Interviewer: The target is a protein-tyrosine-phosphatase from Gammaproteobacteria.

Its sequence: MFGLVKPAQPNLITSIPVPGSVGCMGLVGCPGTRVEQPGAPSRKFLGADVQEIQNWGANGVVCLVEPHELKMHKVEELPALVTSAGMWWKHLPIIDRDIPNQEFENVWAVEGERIRHALRIGERVIIHCYAGLGRTGMIAARILVEMGIDPERAIRIVRAENRRRIQTKSQANFVRSCFSLVGHT

The starting minibinder: DKDEEVMKEFKKEREKINTQKDAVKYAKEVLKESPVVAQFAVIYFITKFFPQGISEETKEGFLEVLELAQ

Designer: All structures and binding outcomes here are computed predictions, not measurements.

Interviewer: The first trial is I54L, at a binder loop residue with no steady target contact. Would this variant outcompete the starting design?

Designer: Plausibly not; they are predicted to be evenly matched. Leucine makes no lasting contact either, which probably explains it. I54 stays.

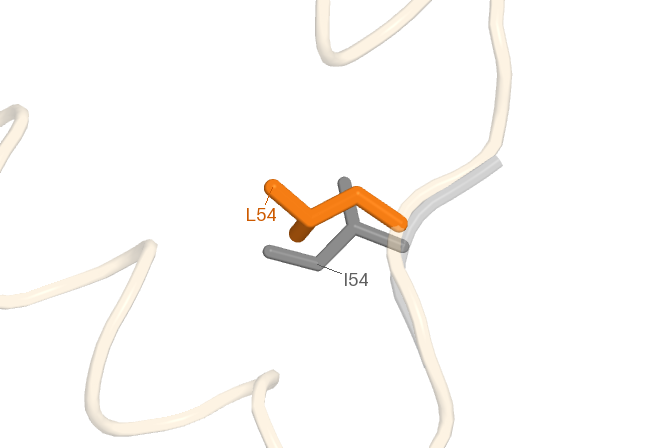
I54L, with the old side chain gray and the new one orange; target residues, blue in close-ups, are too distant to appear here. In every panel, a dashed line is a polar contact in that particular model; only those that persist from model to model count as bonds in the text.

Interviewer: Binder I46, in helix 3, rests against target V22. Does I46V gain or lose affinity?

Designer: It loses predicted affinity. Valine gives up V22 and only grazes target R124. Being one carbon shorter, it probably cannot reach its hydrophobic partner.

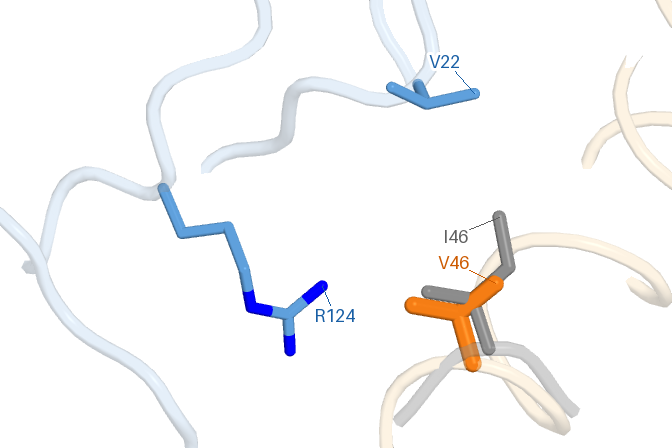
I46V beside target V22 and R124.

Interviewer: F40, on the same helix, lies against target I16, P17, I157 and A160. Is F40Y a weaker or stronger partner?

Designer: Weaker, the prediction suggests. No reliable bound arrangement emerges, so I can only infer that the added hydroxyl suits this nonpolar patch poorly.

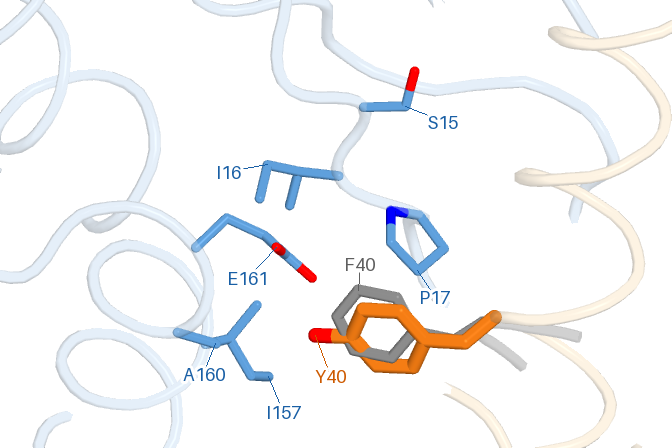
F40Y with target I16, P17, I157 and A160.

Interviewer: Binder I43, also in helix 3, contacts target P17, V22 and C24. With I43L, does the binder become less sticky?

Designer: Yes, far less sticky in the prediction, and its placement is uncertain. Leucine has the same volume but branches farther from the backbone, so it may put bulk where there is little room.

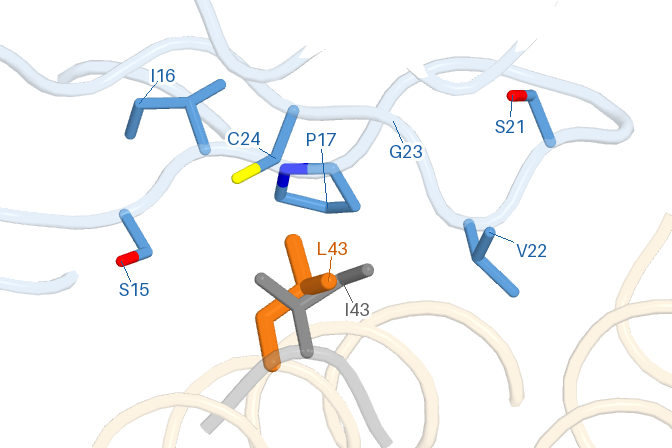
I43L near target P17, V22 and C24.

Interviewer: F40E replaces the binder's ring against target I16, P17, I157 and A160 with an acid. Does that leave affinity intact?

Designer: No, predicted affinity drops sharply, with no dependable structure for the complex. Burying a charge among nonpolar residues is probably costlier still than burying a hydroxyl.

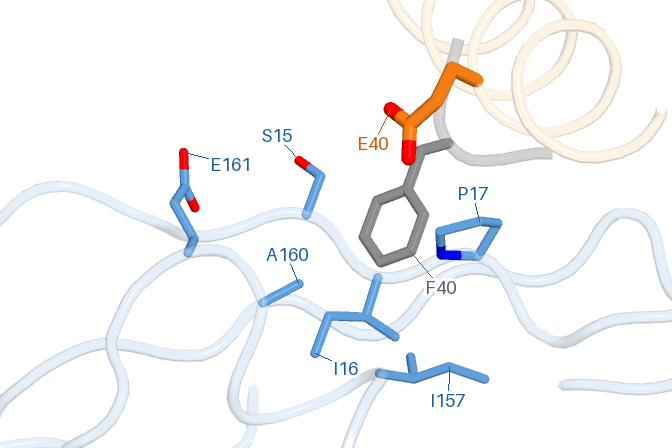
F40E with target I16, P17, I157 and E161.

Interviewer: F10, in the binder's first helix, just brushes target E161. Would F10Q outcompete the parent sequence?

Designer: No, it would be expected to lose. Glutamine finds no steady contact, and binder M7 slips off E161. The phenylalanine may help hold helix 1 in position.

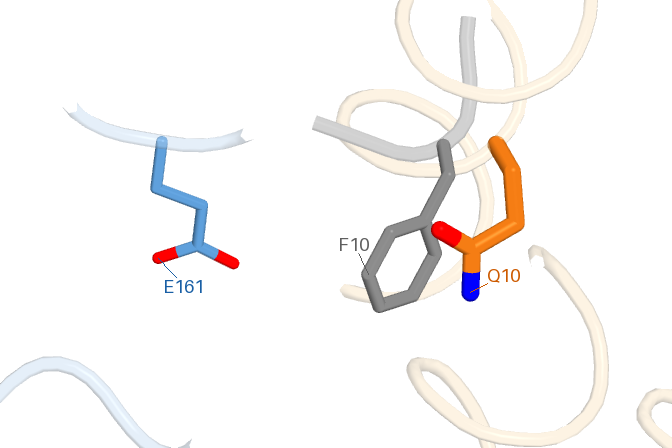
F10Q near target E161.

Interviewer: Binder Q39, in helix 3, leans on target P17. Tell me whether Q39L gains or loses affinity.

Designer: It loses affinity, as modelled. Leucine still meets P17, but binder M7 loses target E161 and binder I43 loses target V22. The branched side chain may disturb the fit without adding a partner.

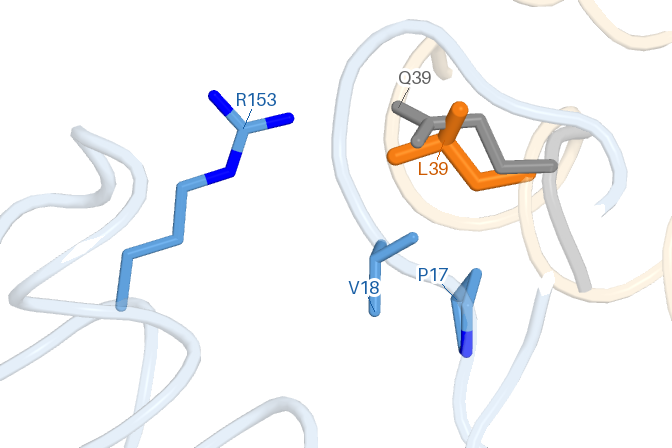
Q39L with target P17, V18 and R153.

Interviewer: Q39W puts tryptophan in place of that same glutamine against target P17. Is it a weaker or stronger partner?

Designer: Weaker, by prediction. Its position on the target is too uncertain for contacts to explain why. Perhaps this parent sequence cannot seat such a large ring.

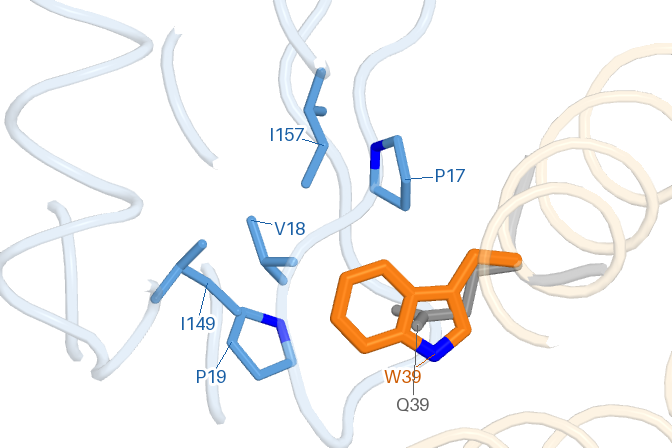
Q39W with target P17, V18, P19, I149 and I157.

Interviewer: M7, in binder helix 1, sits against target A160 and E161. Does M7R make the binder less sticky?

Designer: Yes, it is computed to be less sticky. Arginine only skims both residues. Binder K11 gains a salt bridge to E161 but loses its packing there and its hydrogen bond to the A160 backbone, apparently a poor exchange. The starting design remains the parent sequence.

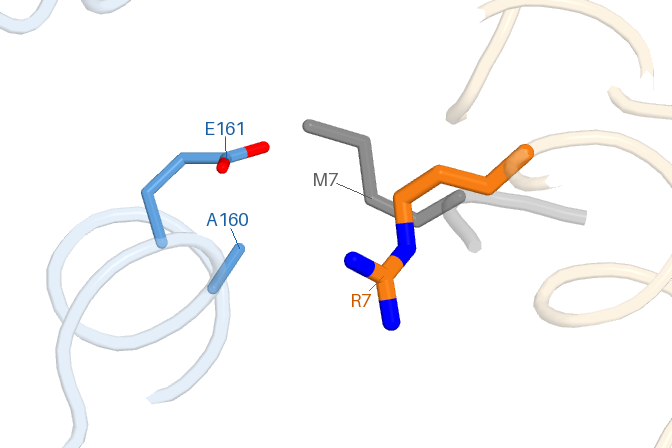
M7R beside target A160 and E161.

Interviewer: I43G removes the binder side chain that meets target P17, V22 and C24. Is affinity left intact?

Designer: Predicted affinity actually increases greatly, and this becomes the parent sequence. Glycine only grazes target S15, P17 and C24, but the binder shifts. Its V36 gains target R156, its Q39 gains I157, and its F40 gains T14. In helix 1, M7 and K11 lose their packing against target E161, and K11 loses its bond to target A160. Glycine usually destabilizes a helix, but removing bulk here probably lets helix 3 settle more snugly.

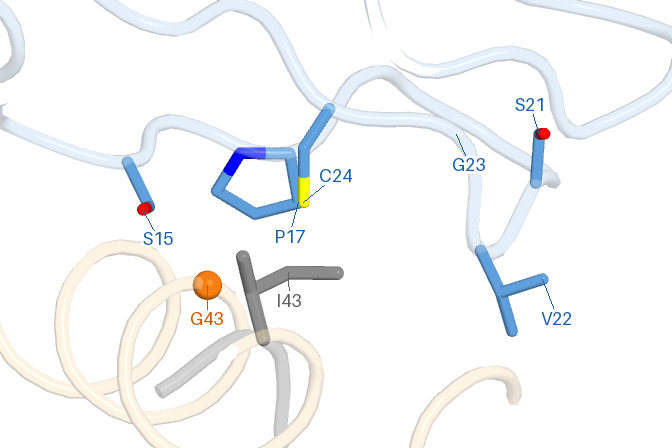
I43G near target S15, P17, V22 and C24.

Interviewer: Binder F50, late in helix 3, now rests on target G57 and R124. Would F50P outcompete the new parent sequence?

Designer: No, it is predicted to lose. Proline scarcely reaches R124. Binder T47 loses its hydrogen bond to R124, though it picks up target S15 and C24, and the backbone of binder I46 bonds to R124. Those gains seemingly cannot replace the ring, and proline may also distort the helix.

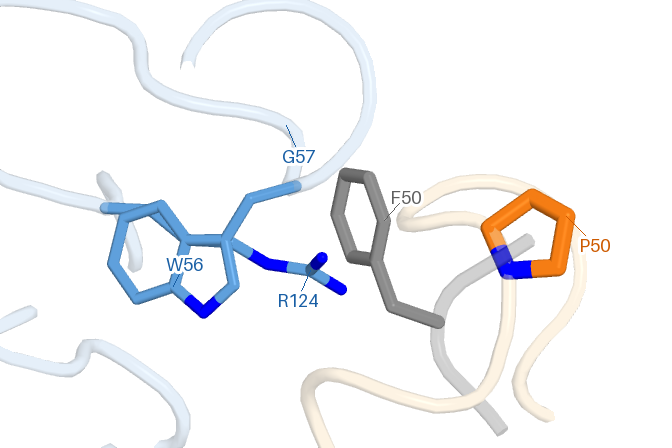
F50P with target W56, G57 and R124.

Interviewer: Its neighbour in the binder, P51, has no steady target contact. Does P51K gain or lose affinity?

Designer: Neither; predicted affinity is about unchanged. Lysine touches target N55 and hydrogen-bonds to its backbone, while binder F50 gains target W56. Such peripheral contacts may barely repay the cost of ordering a flexible side chain. P51 stays.

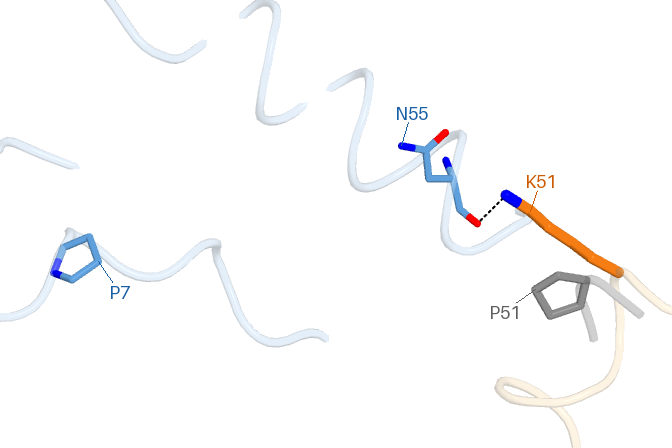
P51K near target P7 and N55.

Interviewer: Binder V36, early in helix 3, nestles against target R153, R156 and I157. Is V36M a weaker or stronger partner?

Designer: Much weaker, it appears from the prediction. Methionine keeps R156 and I157 but trades R153 for target A160. Binder Q39, F40 and V42 lose target I157, T14 and P17, respectively. The longer side chain probably levers the helix out of place.

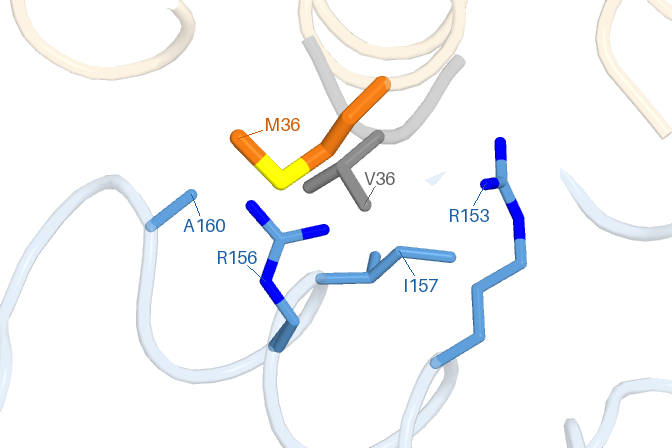
V36M with target R153, R156, I157 and A160.

Interviewer: Binder G43 lightly touches target S15, P17 and C24. With G43K, does the binder become less sticky?

Designer: Yes, it is expected to be far less sticky, and no trustworthy bound arrangement appears. A long, charged side chain probably cannot fit where the helix approaches the target so closely.

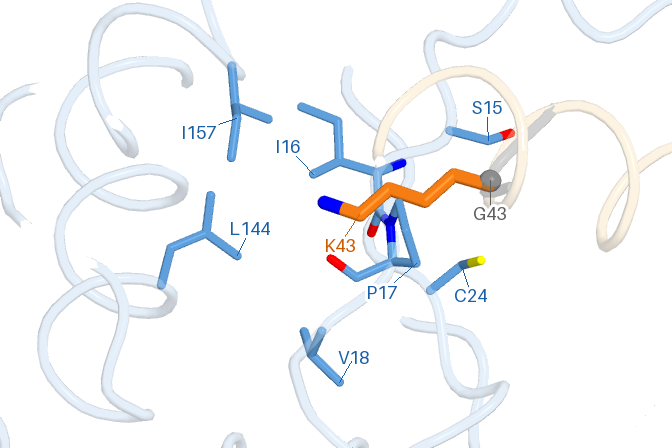
G43K laid onto the parent sequence's pose, with target S15, P17, C24, L144 and I157.

Interviewer: F50D swaps the binder's ring on target G57 and R124 for aspartate. Does affinity stay intact?

Designer: No, modelled affinity drops steeply. Aspartate contacts R124 and forms a salt bridge with it, but G57 is lost. Binder T47 gains target W56 while losing both its hydrogen bond and its packing with R124. The charge pair seems a poor substitute for the ring and those threonine contacts.

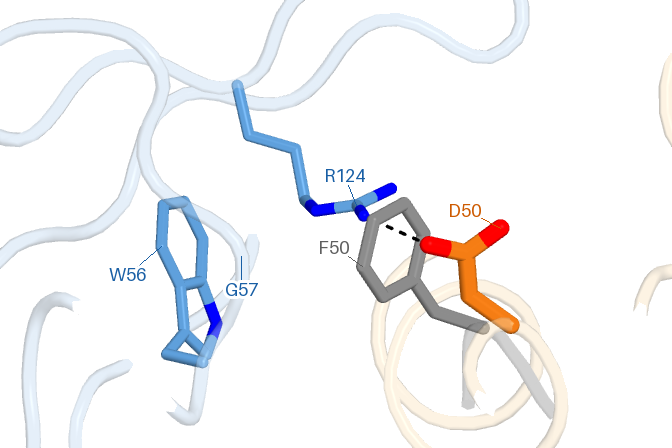
F50D with target W56, G57 and R124.

Interviewer: V36I adds a carbon to the binder's valine against target R153, R156 and I157. Would it outcompete the parent sequence?

Designer: Plausibly not; the predictions look evenly matched. Isoleucine keeps those partners, binder Q39 gains a hydrogen bond to R153, and binder Q70 reaches target I149, without clear benefit. Unlike methionine, isoleucine branches next to the backbone as valine does, which may preserve the fit. V36 stays.

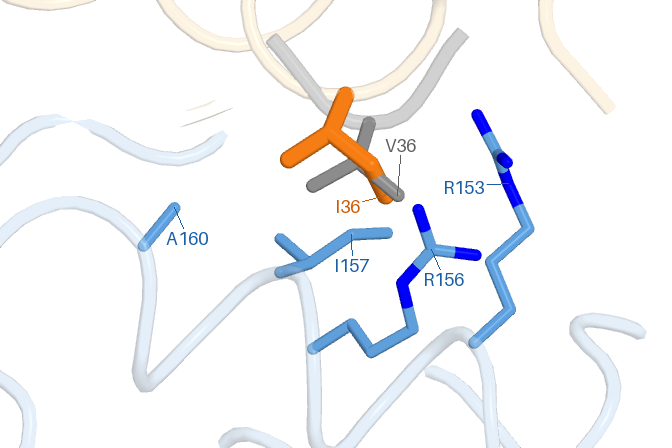
V36I with target R153, R156, I157 and A160.

Interviewer: In the parent sequence carrying G43, binder Q39 touches target P17 and I157 and hydrogen-bonds to the P17 backbone. Does Q39W gain or lose affinity here?

Designer: It gains predicted affinity and is carried forward. Tryptophan keeps that bond and those contacts, and spreads onto target V18, P19 and I149. Binder Q70 also meets I149. The indole offers a broad nonpolar face along with a hydrogen-bond donor. The same mutation hurt alongside I43, so the shift that comes with G43 probably lets the ring fit.

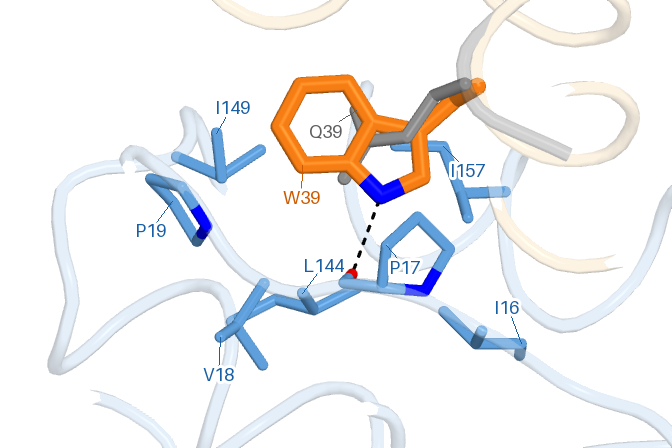
Q39W with target P17, V18, P19, I149 and I157.

Interviewer: Binder P51 still lacks a steady contact. Is P51W a weaker or stronger partner than this updated parent sequence?

Designer: Apparently neither, as computed. Tryptophan lies against target N55 and G57 and hydrogen-bonds to the N55 backbone. As with lysine, contacts at this edge seem to add little, so proline remains.

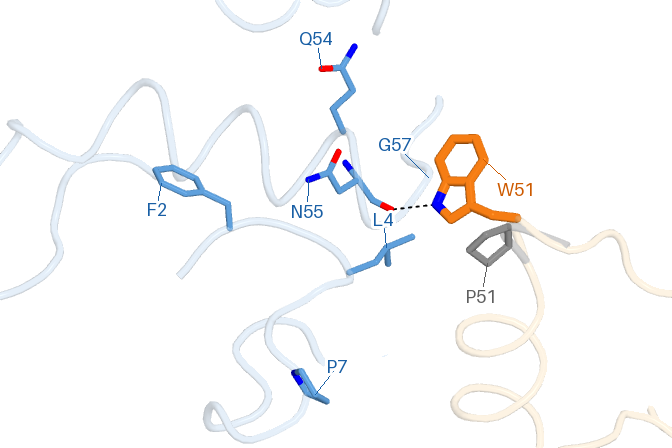
P51W near target P7, Q54, N55 and G57.

Interviewer: Which design comes out best overall?

Designer: I43G/Q39W, which is predicted to bind far better than the start, with a confidently modelled interface.

Its sequence: DKDEEVMKEFKKEREKINTQKDAVKYAKEVLKESPVVAWFAVGYFITKFFPQGISEETKEGFLEVLELAQ

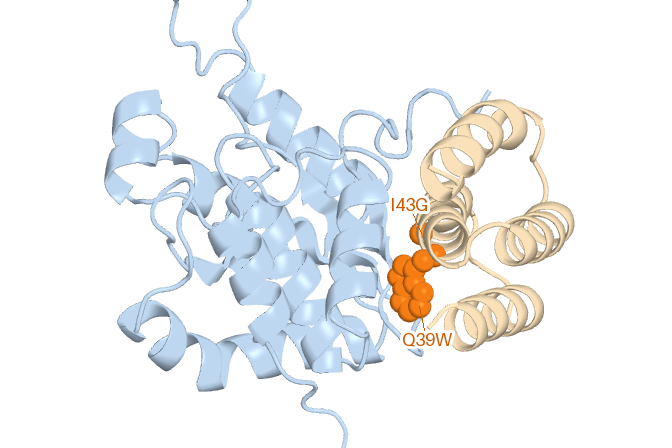
The whole final complex, with the target pale blue, the binder pale orange and the I43G/Q39W changes as orange spheres.

Interviewer: What does this target want from a binder?

Designer: The predictions favor a helix 3 seated closely against the surface around target P17 and I157. That means glycine at binder position 43 and, with it in place, tryptophan at 39 to cover target P17, V18, P19, I149 and I157.

Along that helix, they favor valine or isoleucine at 36 against target R156 and I157, phenylalanine at 40 against T14 and E161, isoleucine at 46 against V22 and C24, and phenylalanine at 50 against G57 and R124. Binder T47 adds hydrogen bonds to target S15 and R124, and helix 4 supplies flanking contacts, though neither is tested by mutation. In helix 1, M7 and F10 are preferred to the polar replacements tried, while binder positions 51 and 54 look tolerant.

The predictions disfavor bulk at 43, methionine at 36, leucine at 39, a shorter side chain at 46, a hydroxyl or acid at 40, and proline or aspartate at 50, though several of these are tested only before the binder shifts. Above all, they favor close, largely nonpolar packing over salt bridges gained at its expense.